Mutations in a minibinder against a Thalassomonas STAS/SEC14 domain-containing protein

Target sequence: MKEMKKHGVVTLNWQANLLVLRAYGPFNEEGIEAIFHEAQQSVINRQLQSWNRLEILDDETLGSPAVLNRVKDLYTWFENNGCEHTALVVSNCVQIYVAEELLKSKAKIFRDLDAAKKWLSEQP

Starting binder: SSSSSSSSSVSSEERKALKRIVEKRFDDPEFREALRKKFGKKSVDKLKEEALEAADNDNPKKIAEAFMKILYGV

The predicted pose of the binder on its target:
């Protein structure tokens, strides 16, 4: 049987123009596709021209190279659809390397959630 | 002043956390079965040892590649 069960959970919560996205890994391809659709619909339904994102990763959040390619597509979609500033809260150095080197993320990376929230509150 | 950081080394505390992630992942029977299917008869214990050894690498890239292959490739 080749069909894979979905793995990975994301919660999405809006606080005015801030999308708070919490990721609970690990993710497979089926999981990331479901999240891609859900995140896009959430952004579309808000109809904001400009918004920010706080993305919080648990320590198991990661996926295969195929999953990461899809995450890169989602990040690009966010940037093209009004996401101005992203703070990424990471749990480990693997997530930092992946975000910076493999995904080439424009997110500002934090180890501390409160620092990330403060930084976001200081953006125009 | 630039404190300690001369290189992008992985701290002792972070290595322990990474190894804890390996241990937790390999405690999941569903994951163990998926590994067996992907890598054939290679023992799950051998793959776990490989992942733990990779967590000792000084290069975060090599740690990430091993984790993606072994822990997150299924």
């Amino acid at each position: 049987m080749k069909e894979m069960k979905k793995h990975g959970v994301v919660t999405l919560n809006w606080q005015a123009n801030l999308l708070v996205l919490r990721a609970y890994g690990p993710f497979n391809e089926e999981g990331i596709e479901a999240i891609f659709h859900e995140a896009q619909q959430s952004v579309i339904n808000r109809q904001l021209q400009s918004w920010n994102r706080l993305e919080i990763l648990d320590d198991e959040t990661l996926g295969s190279p195929a999953v990461l390619n899809r995450v890169k597509d989602l990040y690009t979609w966010f940037e093209n659809n009004g996401c101005e500033h992203t703070a990424l809260v990471v749990s480990n150095c693997v997530q930092i390397y992946v975000a910076e080197e493999l995904l080439k993320s424009k997110a500002k990376i934090f180890r501390d959630l409160d620092a990330a929230k403060k930084w976001l509150s200081e953006q125009p | 002043s630039s404190s300690s950081s001369s290189s992008s080394s992985v701290s002792s505390e972070e290595r322990k956390a990474l190894k804890r992630i390996v241990e937790k992942r390999f405690d999941d029977p569903e994951f163990r079965e998926a590994l067996r299917k992907k890598f054939g008869k290679k023992s799950v214990d051998k793959l776990k040892e490989e992942a733990l050894e990779a967590a000792d690498n000084d290069n975060p890239k090599k740690i990430a590649e091993a984790f993606m292959k072994i822990l997150y490739g299924v």

All structures and binding outcomes described here were computed, and none was measured in an assay.

1. Val10→Met, Ile21→Ser and Lys61→Met left predicted binding about level with the starting binder, which remained the reference. The pose shifted: Met61 left the target's Tyr97 for its Pro65, Leu68 and Leu102, while Met10 reached Tyr97 as well as Cys93. Ser21 lost the contact with target Asp59, and binder residue 14 lost its hydrogen bond to the Cys93 backbone but formed one to Tyr97. Gains and losses may have cancelled.

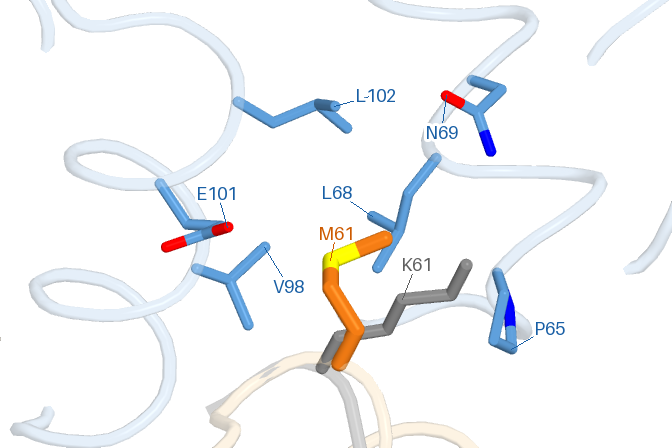
Lys61→Met near target Pro65, Leu68 and Leu102, with the old binder laid onto the new pose, the old side chain gray, the new one orange and target residues blue. In every panel, a dashed line is a polar contact in that particular model; the text follows the consensus of the predictions, so the two can differ.

2. Ala64→Met, Tyr72→Gln and Val74→Gln made the binder far less likely to bind, by the model, and were dropped. Met64 extended alanine's contacts with target Val94 and Tyr97 to Val98 and Leu102. However, Tyr72 had rested against the target's Pro26, Leu62 and Gly63, with a backbone hydrogen bond to Ser64, whereas Gln72 only grazed Ser64 and Pro65. Gln74 merely brushed target Asn28. Losing the tyrosine's contacts probably outweighed the added packing.

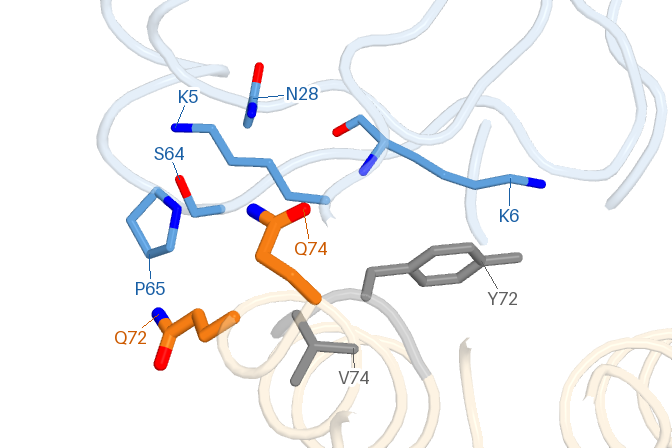
Tyr72→Gln and Val74→Gln near target Asn28, Ser64 and Pro65, with the old binder laid onto the new pose.

3. Pro60→Val and Met68→Trp were predicted to impair binding, so the reference stood. Val60 packed against target Cys93, where proline had only skimmed Tyr97. Trp68 retained the target's Pro65, Leu68 and Leu102 but lost Leu62. A rigid indole may fit this surface less well than flexible methionine, although the valine could also have been responsible.

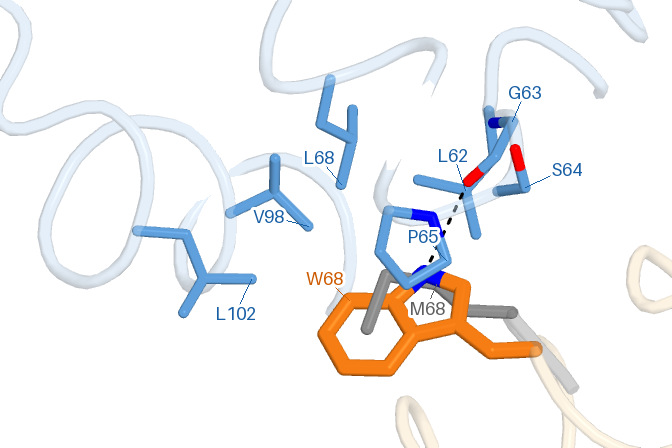
Met68→Trp among target Leu62, Pro65, Leu68 and Leu102.

4. With Ser8→Ile and Glu14→Asp, computed binding went up, and this variant became the reference. Serine had made no lasting contact, but Ile8 laid a nonpolar side chain against target Cys93, Ile96 and Tyr97. Asp14 preserved what glutamate had done: packing against target Asn92 and Cys93, a hydrogen bond to the Cys93 backbone and a salt bridge to Arg111. Binder Met68 slipped off target Leu68. The new hydrophobic contact is a plausible source of the gain, though the shorter acid may also have helped.

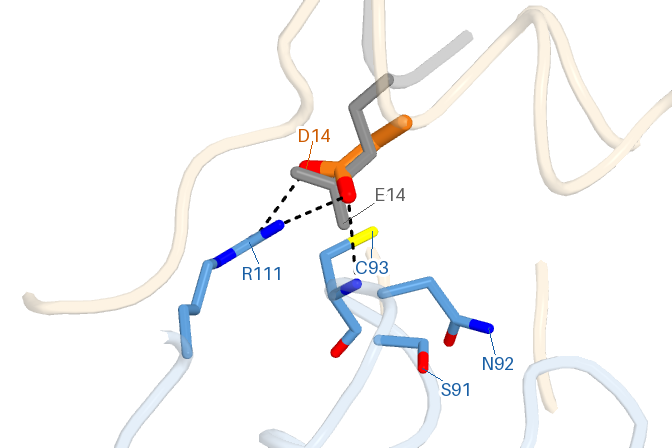
Glu14→Asp beside target Asn92, Cys93 and Arg111.

5. Ser7→Gly, Ile21→Val and Ala64→Phe were predicted to be advantageous, and all were carried forward. In the reference, Ala64 had packed only against target Tyr97. Phe64 spread across the target's Leu68, Val94, Tyr97, Val98 and Leu102, a hydrophobic patch well suited to an aromatic ring, and binder Met68 picked up target Leu62. Residue 21 moved from target Asp59 to Glu60, while residue 7 had no stable contact in either form. Covering the patch probably mattered most, but it was not tested alone.

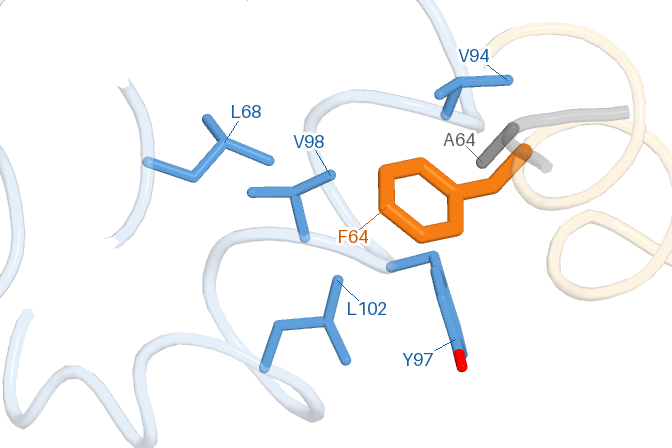
Ala64→Phe with target Leu68, Val94, Tyr97, Val98 and Leu102.

6. Ser11→Thr, Ala17→Ile and Gly73→Asn made the binder more likely to bind, by the model, giving a new reference. Ile17, in the binder's second helix, packed against target Asp59, which alanine had hardly reached. Thr11 came into faint contact with target Arg111, and Asn73, like glycine, had no steady partner. The larger residue at 17 may have closed a gap against the target's loop.

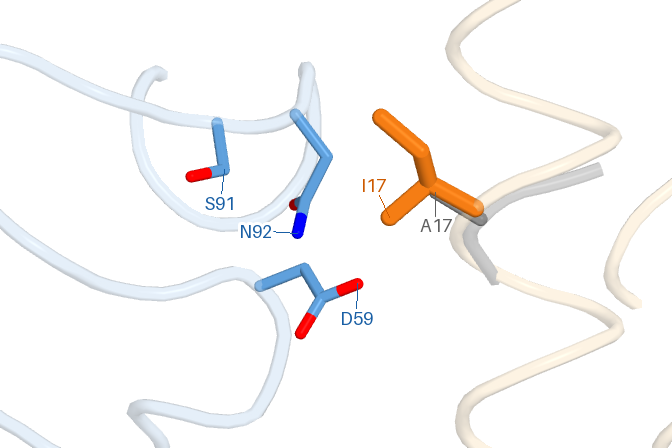
Ala17→Ile near target Asp59, Ser91 and Asn92.

7. Glu30→Leu, Phe64→Ile and Tyr72→Leu sent computed binding sharply down and were discarded. Ile64 held target Val94 and Tyr97 but gave up Leu68, Val98 and Leu102. Binder Pro60 and Met68 also came away from target Cys93 and Leu62, respectively. Leu72 matched tyrosine's contacts with target Leu62 and Gly63, and residue 30 lost only a glancing contact with target His7. This suggests that position 64 needs reach as well as hydrophobicity.

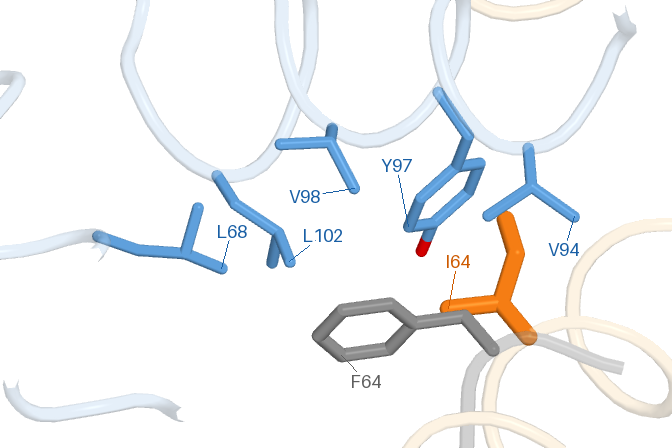
Phe64→Ile with target Leu68, Val94, Tyr97, Val98 and Leu102.

8. Ser6→Asn, Glu33→Met and Lys61→Ile were predicted to be tolerated, without displacing the reference. Ile61 lay against target Tyr97 as lysine had, suggesting that this contact relied on the side chain's carbon atoms more than its charge. Asn6 only brushed target Glu100 and Glu101, and residue 33 had no lasting contact before or after.

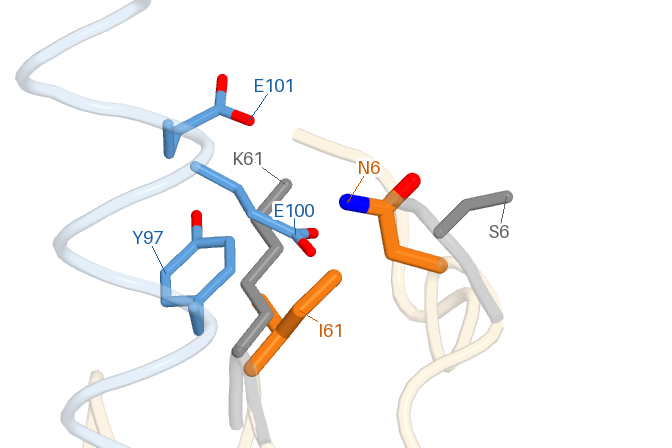
Lys61→Ile and Ser6→Asn near target Tyr97, Glu100 and Glu101.

9. Asp14→Gly, Ile17→Tyr and Leu18→Glu were predicted to be severely damaging and were not kept. The model could not place this binder reliably, so its new contacts are unknown. Glycine removed the carboxylate that had paired with target Arg111, tyrosine added bulk where isoleucine had met target Asp59, and glutamate put a charge where leucine had packed against target Asn92 and Val94. Any of these could have unsettled the second helix's fit.

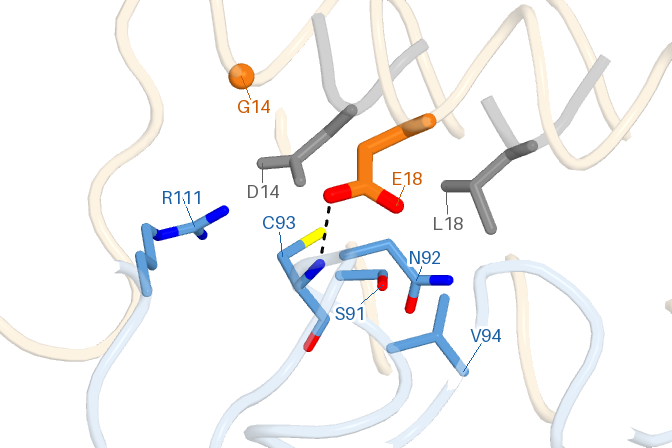
Asp14→Gly and Leu18→Glu with target Asn92, Cys93, Val94 and Arg111.

10. After Ser9→Ile, Glu33→Gln and Lys61→Arg, computed binding was essentially unchanged, as was the choice of reference. Residue 9 hydrogen-bonded to target Arg111 through its own backbone, so the bond survived the change of side chain. Arg61 kept the contact with target Tyr97, and Gln33 found no steady partner.

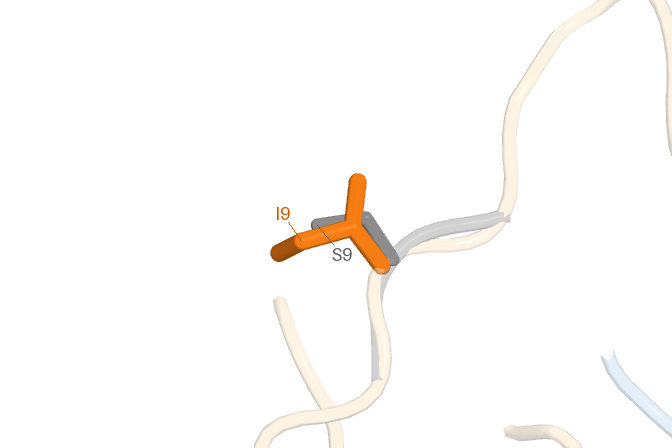
Ser9→Ile, with no target residue close enough to be drawn.

11. Ser5→Arg, Phe64→Glu and Phe67→Leu left the binder much less likely to bind, by the model, and were set aside. Arg5 gained packing and hydrogen bonds with target Tyr97 and a salt bridge to Glu101. Glu64, however, lost target Leu68 and Leu102 and placed a carboxylate against Val94, Tyr97 and Val98. Binder Met68 lost target Leu62, while residue 67 touched the target only lightly in either form. The cost of an acid on the hydrophobic patch probably exceeded anything the arginine supplied.

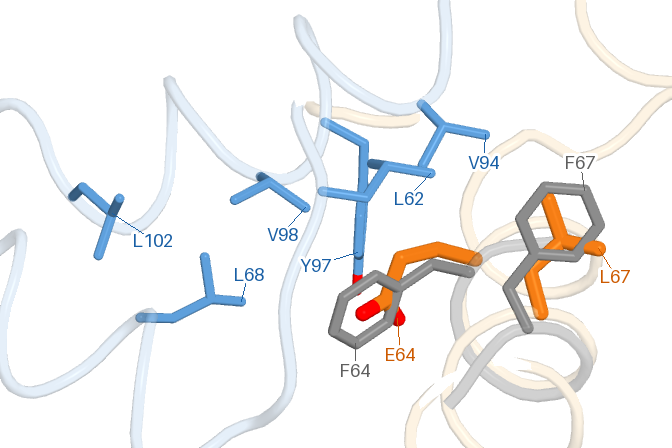
Phe64→Glu and Phe67→Leu with target Leu62, Leu68, Val94, Tyr97, Val98 and Leu102.

12. Ser5→Asn and Asp14→Gln were predicted to impair binding greatly, and the reference was retained. Gln14 kept the packing against target Asn92 and Cys93 and the hydrogen bond to the Cys93 backbone, but a neutral amide could not form the salt bridge to Arg111. Binder Ile17, Val21 and Pro60 lost their packing, although other contacts appeared, including a salt bridge from binder Lys24 to target Asp59. Since Ser5 had scarcely touched the target, the change at 14 was the likelier cause.

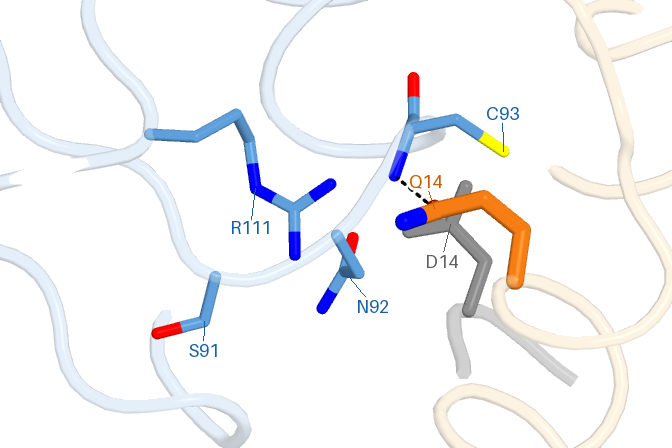
Asp14→Gln beside target Asn92, Cys93 and Arg111.

13. Under Ile8→Trp, Asp14→Tyr and Glu30→Leu, computed binding fell steeply, and none was adopted. Tyr14 packed against target Ser91, Asn92 and Arg111 and hydrogen-bonded to the arginine, but both the salt bridge and the bond to the Cys93 backbone were gone. Trp8 kept target Cys93 and Ile96 while exchanging Tyr97 for Arg111, and Leu30 again had no stable contact. Aromatic bulk apparently could not replace the acid's interactions.

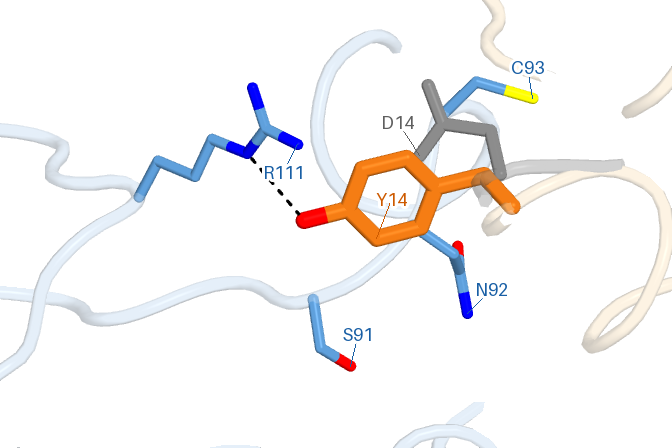
Asp14→Tyr beside target Ser91, Asn92, Cys93 and Arg111.

14. Ile8→Leu, Val10→Ile and Pro60→Leu were predicted to be damaging, leaving the reference in place. Leu8 lost isoleucine's contacts with target Cys93, Ile96 and Tyr97 and only grazed Glu100, while Ile10 stayed on Cys93. Leu60 reached target Val94 and Tyr97 in addition to Cys93, but binder Ile63 and Phe64 both lost Val94. The larger residue at 60 may have crowded out its neighbours, and possibly residue 8 too.

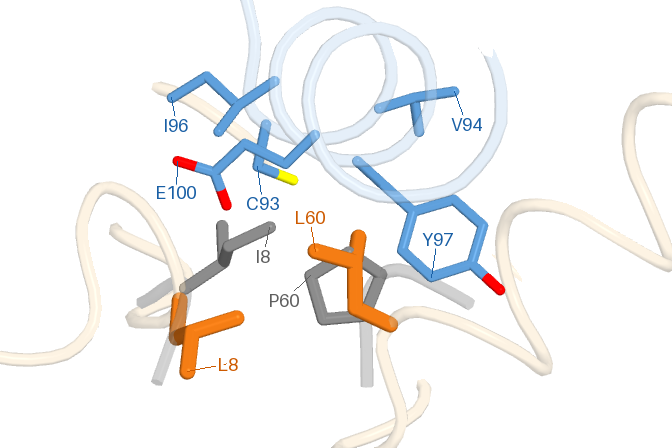
Ile8→Leu and Pro60→Leu near target Cys93, Val94, Ile96, Tyr97 and Glu100.

15. Ile17→Ser, Leu18→Thr and Tyr72→Asp made binding far less likely, by the model, and were rejected. Ser17 traded packing against target Asp59 for a hydrogen bond to Asn92, and Thr18 barely reached target Asn92 and Val94. Asp72 left target Leu62 and Gly63 for Pro65. Binder Arg25 and Phe67 gained contacts with target Pro26 and Leu62, respectively, but these seemingly could not offset the move to smaller, more polar side chains.

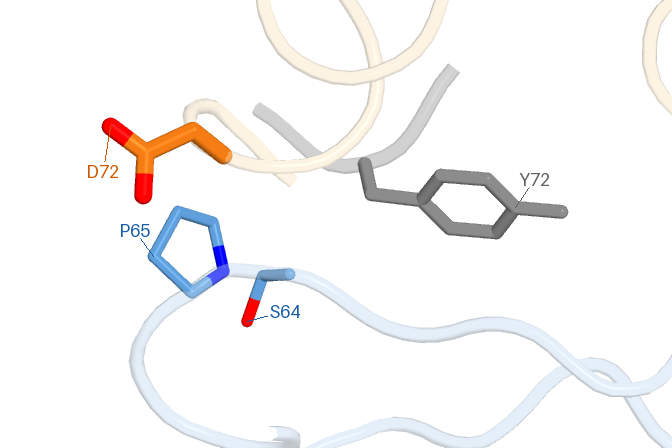
Tyr72→Asp near target Ser64 and Pro65, with the old binder laid onto the new pose.

16. With Ser2→Glu, Arg20→Lys and Phe64→Val, computed binding declined, and the reference stayed. Val64 touched target Val94, Tyr97 and Val98 but fell short of Leu68 and Leu102, although binder Met68 picked up Leu68. Lys20 kept a positive charge yet lost arginine's salt bridge to target Asp59. Binder Ile8 and Pro60 both left target Cys93, and Glu2 had no steady contact. The smaller residue at 64 and the broken ion pair may each have contributed.

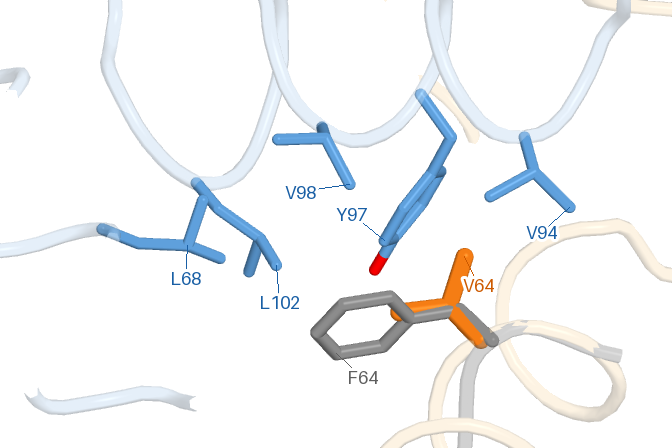
Phe64→Val with target Leu68, Val94, Tyr97, Val98 and Leu102.

17. Ser5→Asp, Asp14→Glu and Lys24→Glu were predicted to be highly damaging and went no further. Glu14 kept the salt bridge to target Arg111 and the hydrogen bond to the Cys93 backbone, but lost its packing against Asn92 and Cys93. Glu24 put a negative charge close to target Glu60, where lysine had packed, and Asp5 lost a faint contact with target Glu101. Because the starting binder had accommodated Glu14, repulsion at 24 is a plausible cause, though the extra length at 14 may also have hurt.

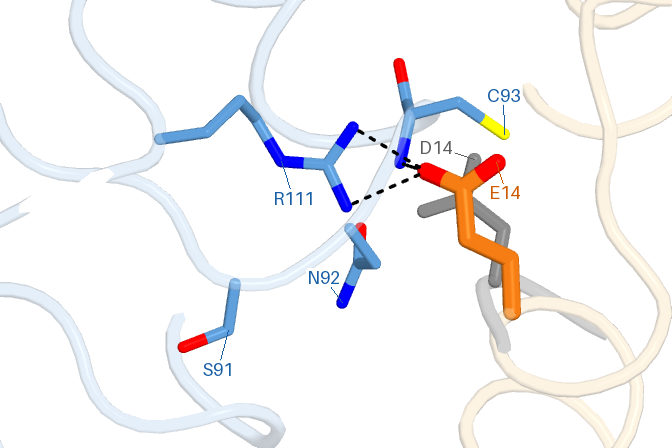
Asp14→Glu beside target Asn92, Cys93 and Arg111.

18. Val10→Phe, Val21→Tyr and Met68→Gln lowered computed binding substantially and were not carried forward. Gln68 kept only target Pro65, losing Leu62 and Ser64. Tyr21 stayed on target Glu60 but exchanged Asp59 for Pro26. Phe10 still met target Cys93, while binder Pro60 lost that contact and Asp14 lost both its bond to the Cys93 backbone and its packing against Asn92. Crowding around Cys93 and a polar residue at 68 were both possible causes.

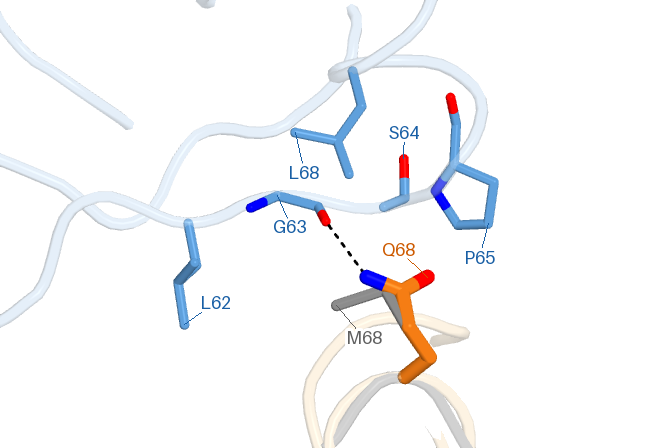
Met68→Gln near target Leu62, Ser64 and Pro65.

The best design was variant 6, which combined the mutations of variants 4, 5 and 6. It was far more likely to bind than the starting binder, by the model, and its interface was predicted with confidence.

Final binder: SSSSSSGISVTSEDRKILKRVVEKRFDDPEFREALRKKFGKKSVDKLKEEALEAADNDNPKKIFEAFMKILYNV

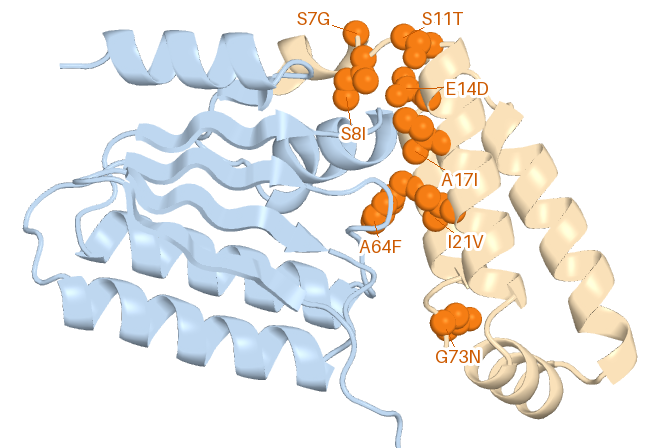
The whole final complex, with the target pale blue, the binder pale orange and side chains that differ from the start as orange spheres.

Since mutations always came in groups, the preferences at single positions are inferences. The predictions favored a large aromatic side chain at binder position 64, covering target Leu68, Val94, Tyr97, Val98 and Leu102; variants replacing phenylalanine with isoleucine, valine or glutamate all fared worse. They also favored an acid at binder position 14, preferably aspartate, engaging target Arg111 and the Cys93 backbone. Nearby, binder Ile8, Val10 and Pro60 gathered around target Cys93, and Leu18 and Ile63 met target Val94.

Along the target's loop from Asp59 to Pro65, the predictions favored binder Ile17 and Val21 for packing, Arg20 and Lys24 facing the acids, and Met68 and Tyr72 against Leu62. Binder positions 9, 33 and 61 appeared permissive. By the model, the changes to avoid were a smaller or charged residue at 64, loss of the charge at 14, an acid at 24, extra bulk around target Cys93, and polar replacements at 18, 68 or 72.